A minibinder for a cupin domain protein

Picture a tryptophan, the largest of the side chains, on a strand beside a cluster of loops rich in glycine, alanine and valine. That is our site, on a cupin domain-containing protein from Actinotalea sp., and we approach it with a helical binder of 83 residues.

Here is the target: MRAFTIPSSPDQDSDSSGVTLDLLPGAMGASNVNVTHIAAGGTLGTHAPHHRQVFAVVSGRGRIQLVGGESYEIEAGMLVLWEAGEVHQTWATTEMTVVVMENLGVLDFAGRFPEIDLGATVGVADG

And here is the starting binder: SRAAYRRLRRDLERFLEQMPRRPGASFDELAAEVRAILERHPVAAELLRRFQRAAENPPDPTPKILKILVSALIIYAEQQIEQ

Backbone model:
């Protein structure tokens, strides 16, 4: 499991106003994408993704935890990358909206997504 | 090697197929059997470490959670076979 900052910028098109773009990684190959809405106090129960999964927090706050690992706070502007077979659970602290992309091919971060050291944020995270 | 991961996957799949025939087995007994499977496969050294951590601190020490943990090991093996 790795976490990243979602790049967010105003739309640079001269004909746009009041538009902000939040980026997701480039995807090559087949992908399944959904928007998941989790009520405050809700949970995505313990499971493992079958393929690499982008878990991008669009709004709200919550927590994630690998089974056998530490728990971490997540919030809007963060992206979590789950590897295939990583058994985890997610809890929404507030109402939380996420974009979930499960990709069968290659994800391209193109060096545009600053990685978050979750271990440094919580002190020690043991992988 | 792909062949080594196919052998690992086969043993894990067999374990899952046999679980319903063990209605009195505890989580710890089942986890010990999974550890024994992983120990027999040199390619599973990192998977064994991950499984031990998960099995020591399960969200719920039930057969359902153990099935999820073993299914995740199979997912890892399948990814290695496909690479």

Every structure and every effect on binding here comes from prediction, and none has been measured.

At the outset, the binder's fourth helix lays I65, I68, L69, A72, I75 and Q79 along target residues T46, V87, G85, H50 and A84. Binder A54, in helix 3, and P59, in the following loop, meet target V67. We build each mutant on the best design so far, the reference, and compare the two. Substitutions always refer to the binder.

(1) The A72V/Y76F mutant shows much poorer predicted binding. Both positions are in helix 4, where A72 rests against target G85 and Y76 makes no lasting contact. The mutant cannot be placed reliably on the target. A branched valine may be too bulky beside the glycine's backbone, though the lost tyrosine hydroxyl could also matter.

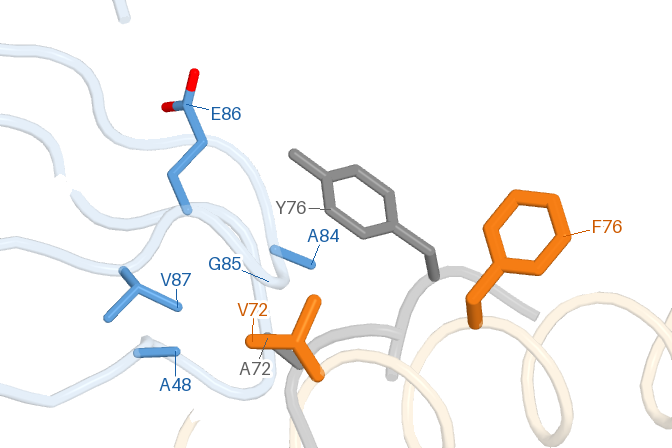
A72V/Y76F near target A84, G85 and V87, with old side chains gray, new ones orange and target residues blue. Each close-up shows one of several predicted models, with close polar atoms joined by dashes; the description keeps to bonds found in a majority of the models.

(2) Carrying A72G/Q80A, the binder is improved in predicted binding. G72 only grazes target A48, G85 and V87, and position 80 stays off the interface. But binder I68 now reaches target H47, and binder L69 reaches target V67. Removing a methyl group perhaps lets the helix settle closer, although the substitutions are not tested apart. This becomes the reference.

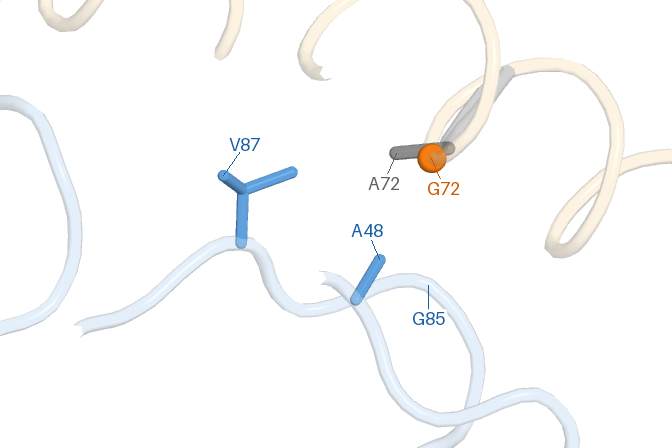
A72G with target A48, G85 and V87.

(3) I75V/Q79I is predicted to be a far weaker binder. In the reference, I75 fits against target H50, A84 and G85, while Q79, a turn along helix 4, brushes the first two. The mutant has no dependable docking. Valine may be too short to fill the same space, and isoleucine may sit badly where a flexible, polar glutamine serves.

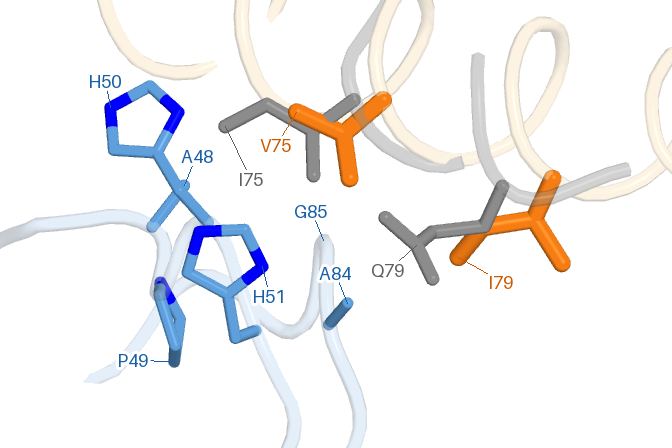
I75V/Q79I with target H50, A84 and G85.

(4) The G72A/I75M mutant is expected to bind far less strongly than the reference, and its position on the target is uncertain. It restores the methyl facing target G85 and puts a flexible chain in place of the isoleucine against target H50. The starting design docks with alanine at 72, so that methyl alone need not prevent docking.

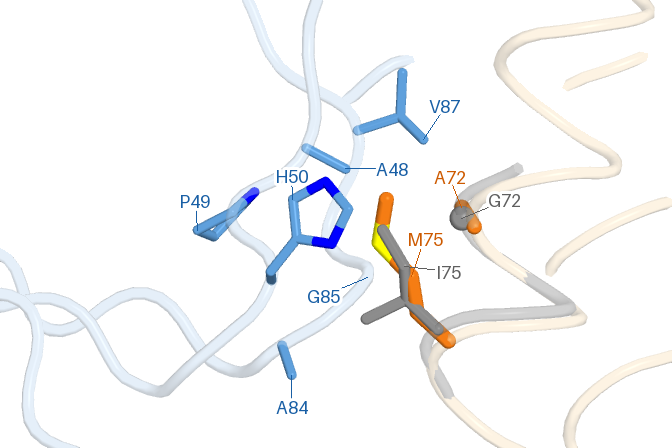
G72A/I75M with target A48, H50, G85 and V87.

(5) With R10A/P59F, predicted binding improves. In the loop, P59 meets only target V67, whereas F59 spreads over target Q65, L66, V67, Q89 and W91, our tryptophan. A flat aromatic ring plausibly suits this strand surface. Binder N57 also gains a backbone-to-backbone hydrogen bond with target G68. Position 10, in helix 1, has no steady contact either way, but we cannot divide the credit. Both substitutions enter the reference.

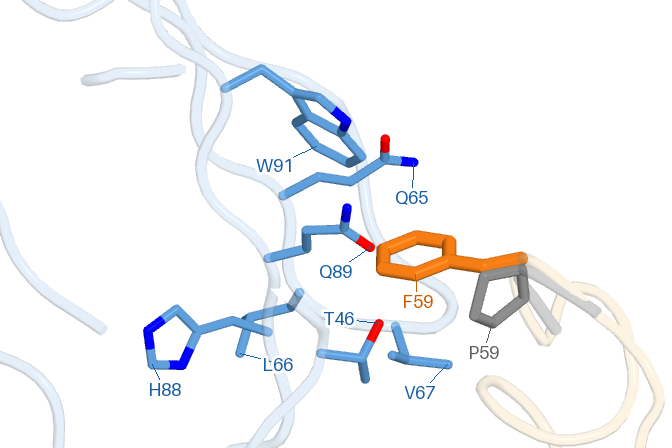
P59F with target Q65, L66, V67, Q89 and W91.

(6) F59P/P61K is likely neutral for binding. Proline falls back to target V67 alone, the N57 hydrogen bond disappears, and loop position 61 stays clear of the target as proline or lysine. The contacts do not explain the tie, which cautions us against crediting phenylalanine alone for the previous gain. We keep the reference, with F59.

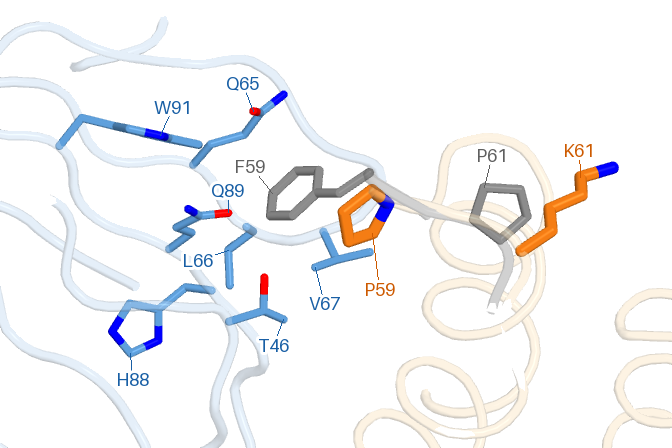
F59P/P61K with target V67, Q89 and W91.

(7) The P58V/I65L mutant shows much poorer predicted binding, with no trustworthy placement. Loop residue P58 skims target V67 in the reference, and I65 leans on target T46. Losing proline may loosen the loop, and leucine, which branches farther from the backbone, may fit the threonine less well.

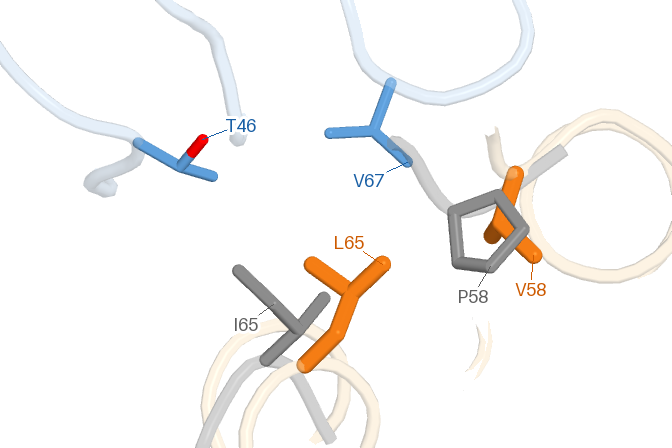
P58V/I65L with target T46 and V67.

(8) Carrying L69I/G72D, the binder is severely impaired in predicted binding and finds no clear docking. L69 normally spans target V67 and V87, a fit that isoleucine may not reproduce. Aspartate at 72 would bring bulk and charge to a tight spot by target G85, where shedding its water is probably costly.

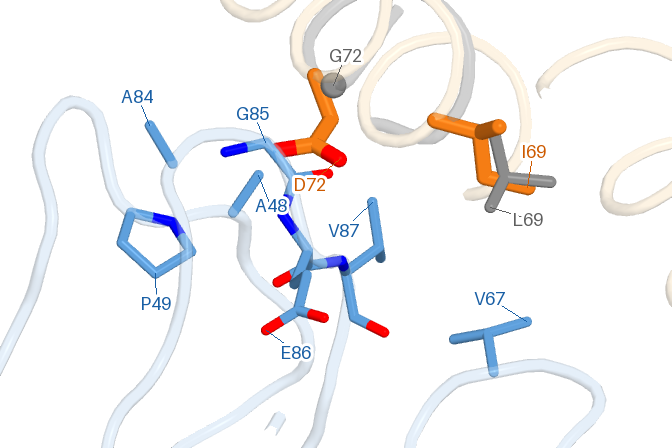
L69I/G72D laid onto the reference's pose, with target V67, G85 and V87.

(9) P58Y/I68E is predicted to be a far weaker binder, and the model cannot settle where it sits. I68 lies against target T46, H47 and V87, so glutamate would put a charge into a largely nonpolar contact. The loop also trades its rigid proline near target V67 for a large tyrosine.

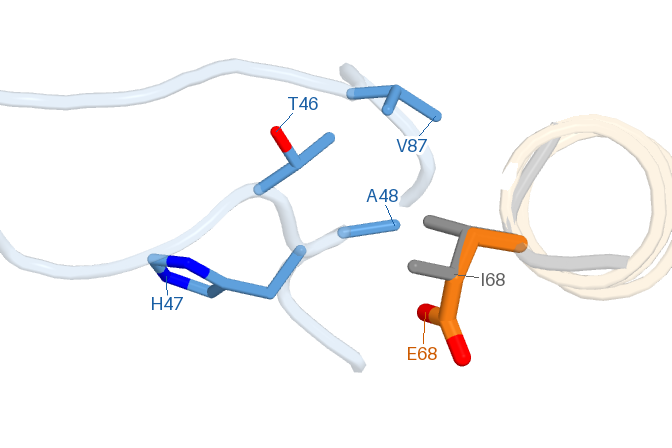
I68E laid onto the reference's pose, with target T46, H47 and V87.

(10) The N57Q/G72A mutant is expected to bind far less strongly, without a reliable docking. N57 bonds to target G68 through its backbone, which glutamine could also do, so any harm there may come through loop shape. Alanine at 72 again accompanies a large loss, consistent with crowding near target G85.

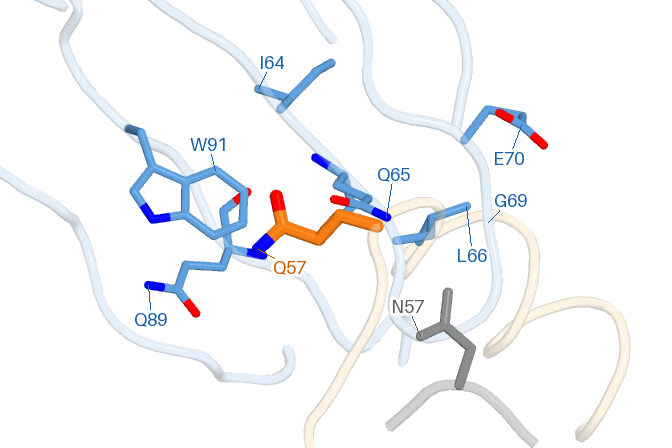
N57Q laid onto the reference's pose, with target Q65, L66 and G69.

(11) With R53Y/A54M, predicted binding deteriorates sharply. Yet these helix 3 positions keep their partners: tyrosine, like arginine, grazes target G68, and methionine, like alanine, rests on target V67. The extra bulk buys no new contact, and the contacts leave the loss unexplained.

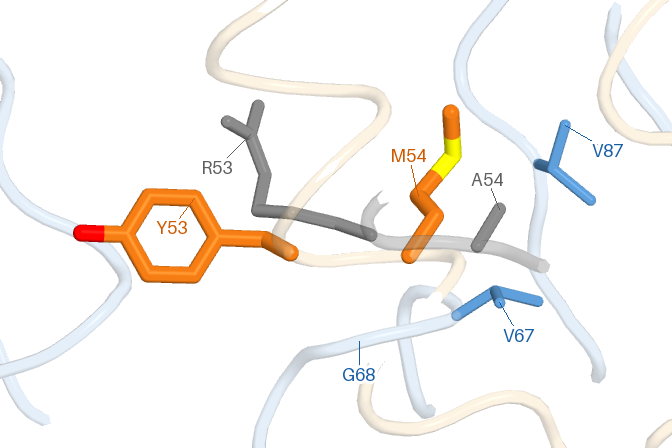
R53Y/A54M with target V67 and G68.

(12) F59S/I68K is likely very detrimental to binding, and no convincing complex emerges. Serine gives up the ring that covers target V67 and W91, while lysine brings a charge to target T46, H47 and V87. Two hydrophobic contacts are altered at once, so either could be responsible.

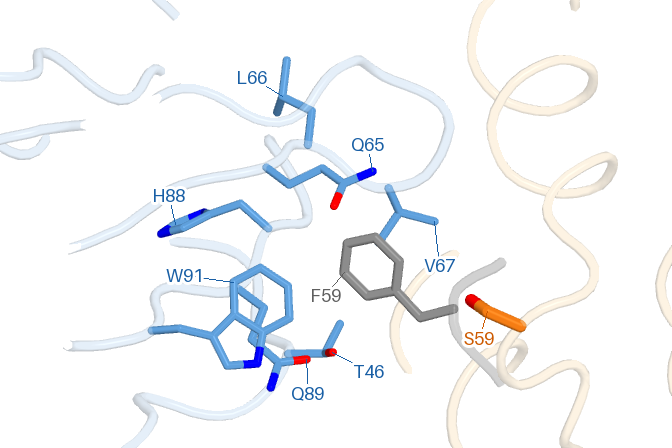
F59S laid onto the reference's pose, with target V67, Q89 and W91.

(13) The R53I/I65V mutant shows much poorer predicted binding. Isoleucine at 53 makes fuller contact with target G68 than arginine does, but valine at 65, one carbon shorter than isoleucine, loses its hold on target T46. That contact may be worth more than the new one, or the arginine itself may matter.

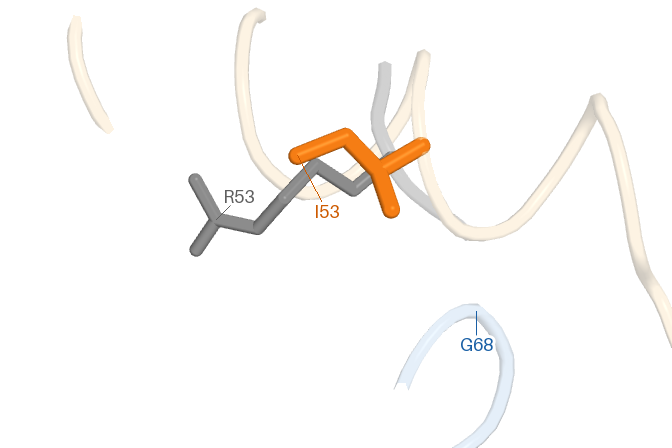
R53I with target G68.

(14) Carrying N57L/F59V, the binder is severely impaired in predicted binding, and its placement is unresolved. Both substitutions alter the loop that bonds to target G68 and covers target W91. Smaller size at 59 is an incomplete explanation, since proline is tolerated in mutant 6, so loop conformation may be involved.

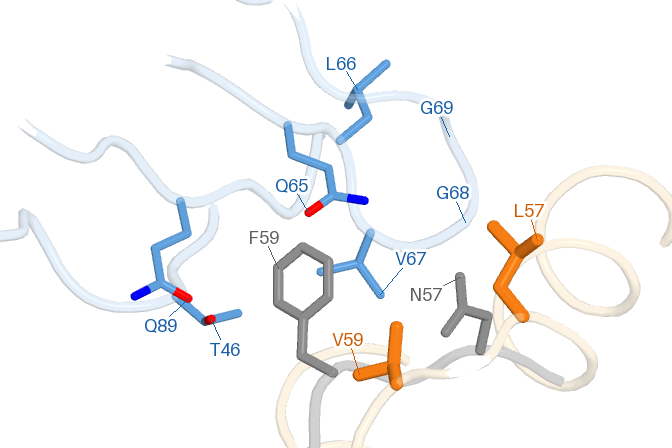
N57L/F59V with target Q65, V67, G68 and Q89.

(15) N57R/L69S is predicted to be a far weaker binder, with no dependable docking. Serine is small and polar, and presumably cannot bridge target V67 and V87 as leucine does. Arginine at 57 may also disturb the loop's backbone pairing with target G68.

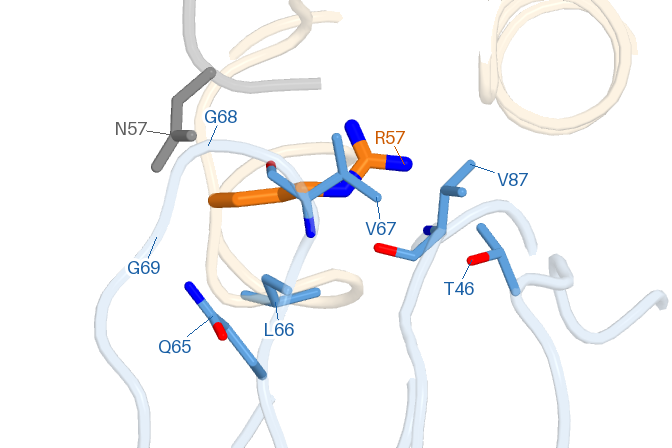
N57R laid onto the reference's pose, with target V67, G68 and G69.

(16) The I65V/I68L mutant is expected to bind far less strongly. Valine again lets go of target T46, and leucine at 68 keeps target T46 and V87 but loses H47. Both substitutions preserve hydrophobicity, which suggests that reach and branching count along this face of helix 4.

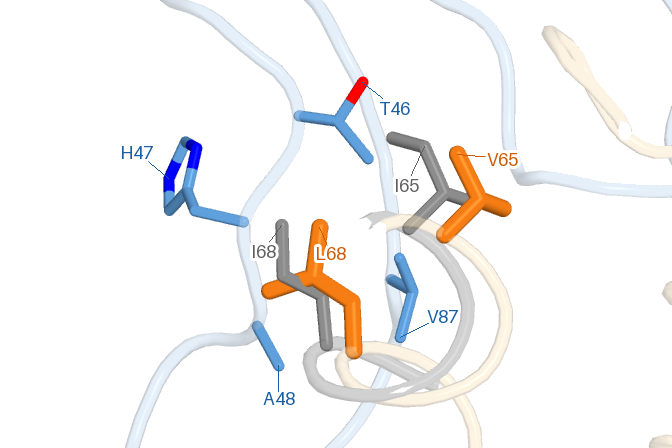
I65V/I68L with target T46, H47 and V87.

(17) With R53L/I68N, predicted binding deteriorates sharply and the docking becomes uncertain. Asparagine offers a polar amide where isoleucine offers hydrocarbon to target T46, H47 and V87, probably a poor exchange. Losing the arginine beside target G68 may contribute.

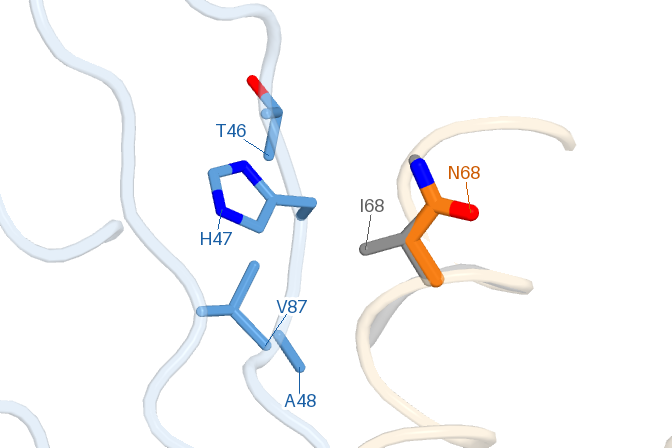
I68N laid onto the reference's pose, with target T46, H47 and V87.

(18) Y76M/Q79V is likely beneficial for binding. Y76 only brushes target A84, whereas M76 lies against target G85 and E86. Position 79 eases off target A84, and binder R50, in helix 3, gains a salt bridge with target E86. Flexible methionine may follow this loop better than a rigid ring, though valine could share the credit. We take both into the reference.

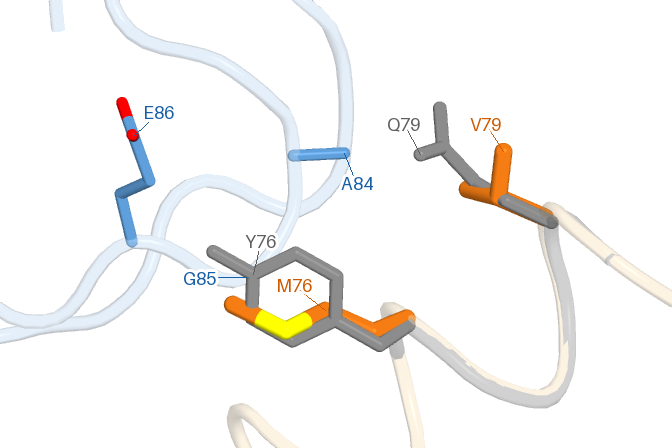
Y76M/Q79V with target A84, G85 and E86.

(19) The R53S/F59S mutant shows much poorer predicted binding and cannot be placed reliably. It gives up a light touch on target G68 and the broad aromatic contact extending to target W91. Serine at 59 may leave the loop both too flexible and too polar.

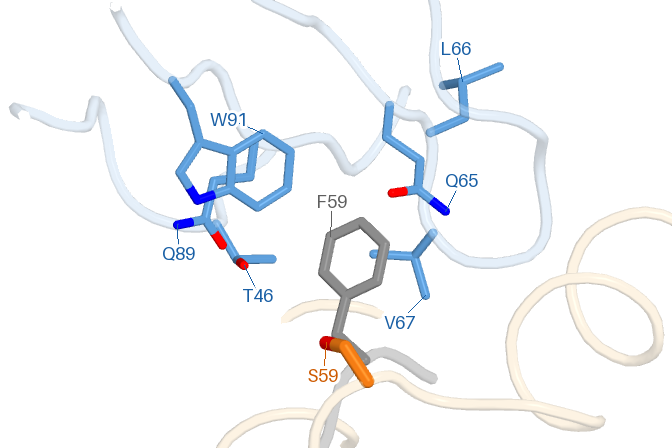
F59S laid onto the reference's pose, with target V67, Q89 and W91.

Our best design is therefore mutant 18, carrying R10A/P59F/A72G/Y76M/Q79V/Q80A. It has a confidently modelled interface and is predicted to bind far better than the start.

Its sequence is: SRAAYRRLRADLERFLEQMPRRPGASFDELAAEVRAILERHPVAAELLRRFQRAAENPFDPTPKILKILVSGLIIMAEVAIEQ

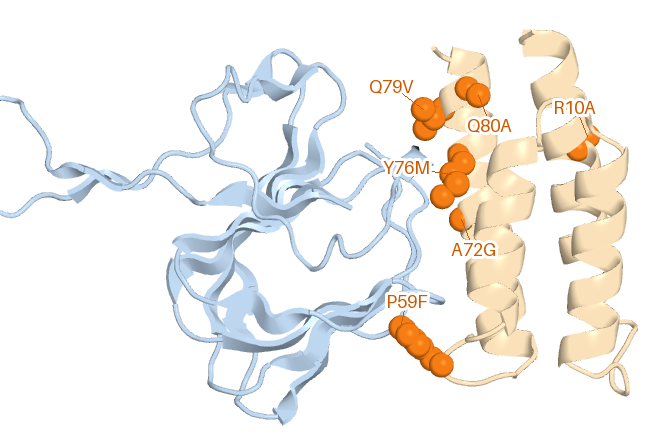
The final complex, with the target pale blue, the binder pale orange and side chains that differ from the start as orange spheres.

So what does this target want? Remembering that substitutions always come in pairs, the predictions favor a precisely shaped hydrophobic face on binder helix 4: I65 for target T46, I68 for target T46, H47 and V87, L69 between target V67 and V87, and I75 for target H50, A84 and G85. They favor glycine at binder position 72 and methionine at 76, along target G85 and E86, with binder R50 supplying the glutamate's countercharge.

Around target V67, they favor keeping the binder's small A54, along with R53, P58 and N57, whose backbone pairs with target G68. Phenylalanine at binder position 59 reaches the tryptophan, although a proline mutant fares about as well. They disfavor serine or valine at 59, bulk at 72, polar or charged side chains at 68 and 69, and even conservative replacements of the interface isoleucines.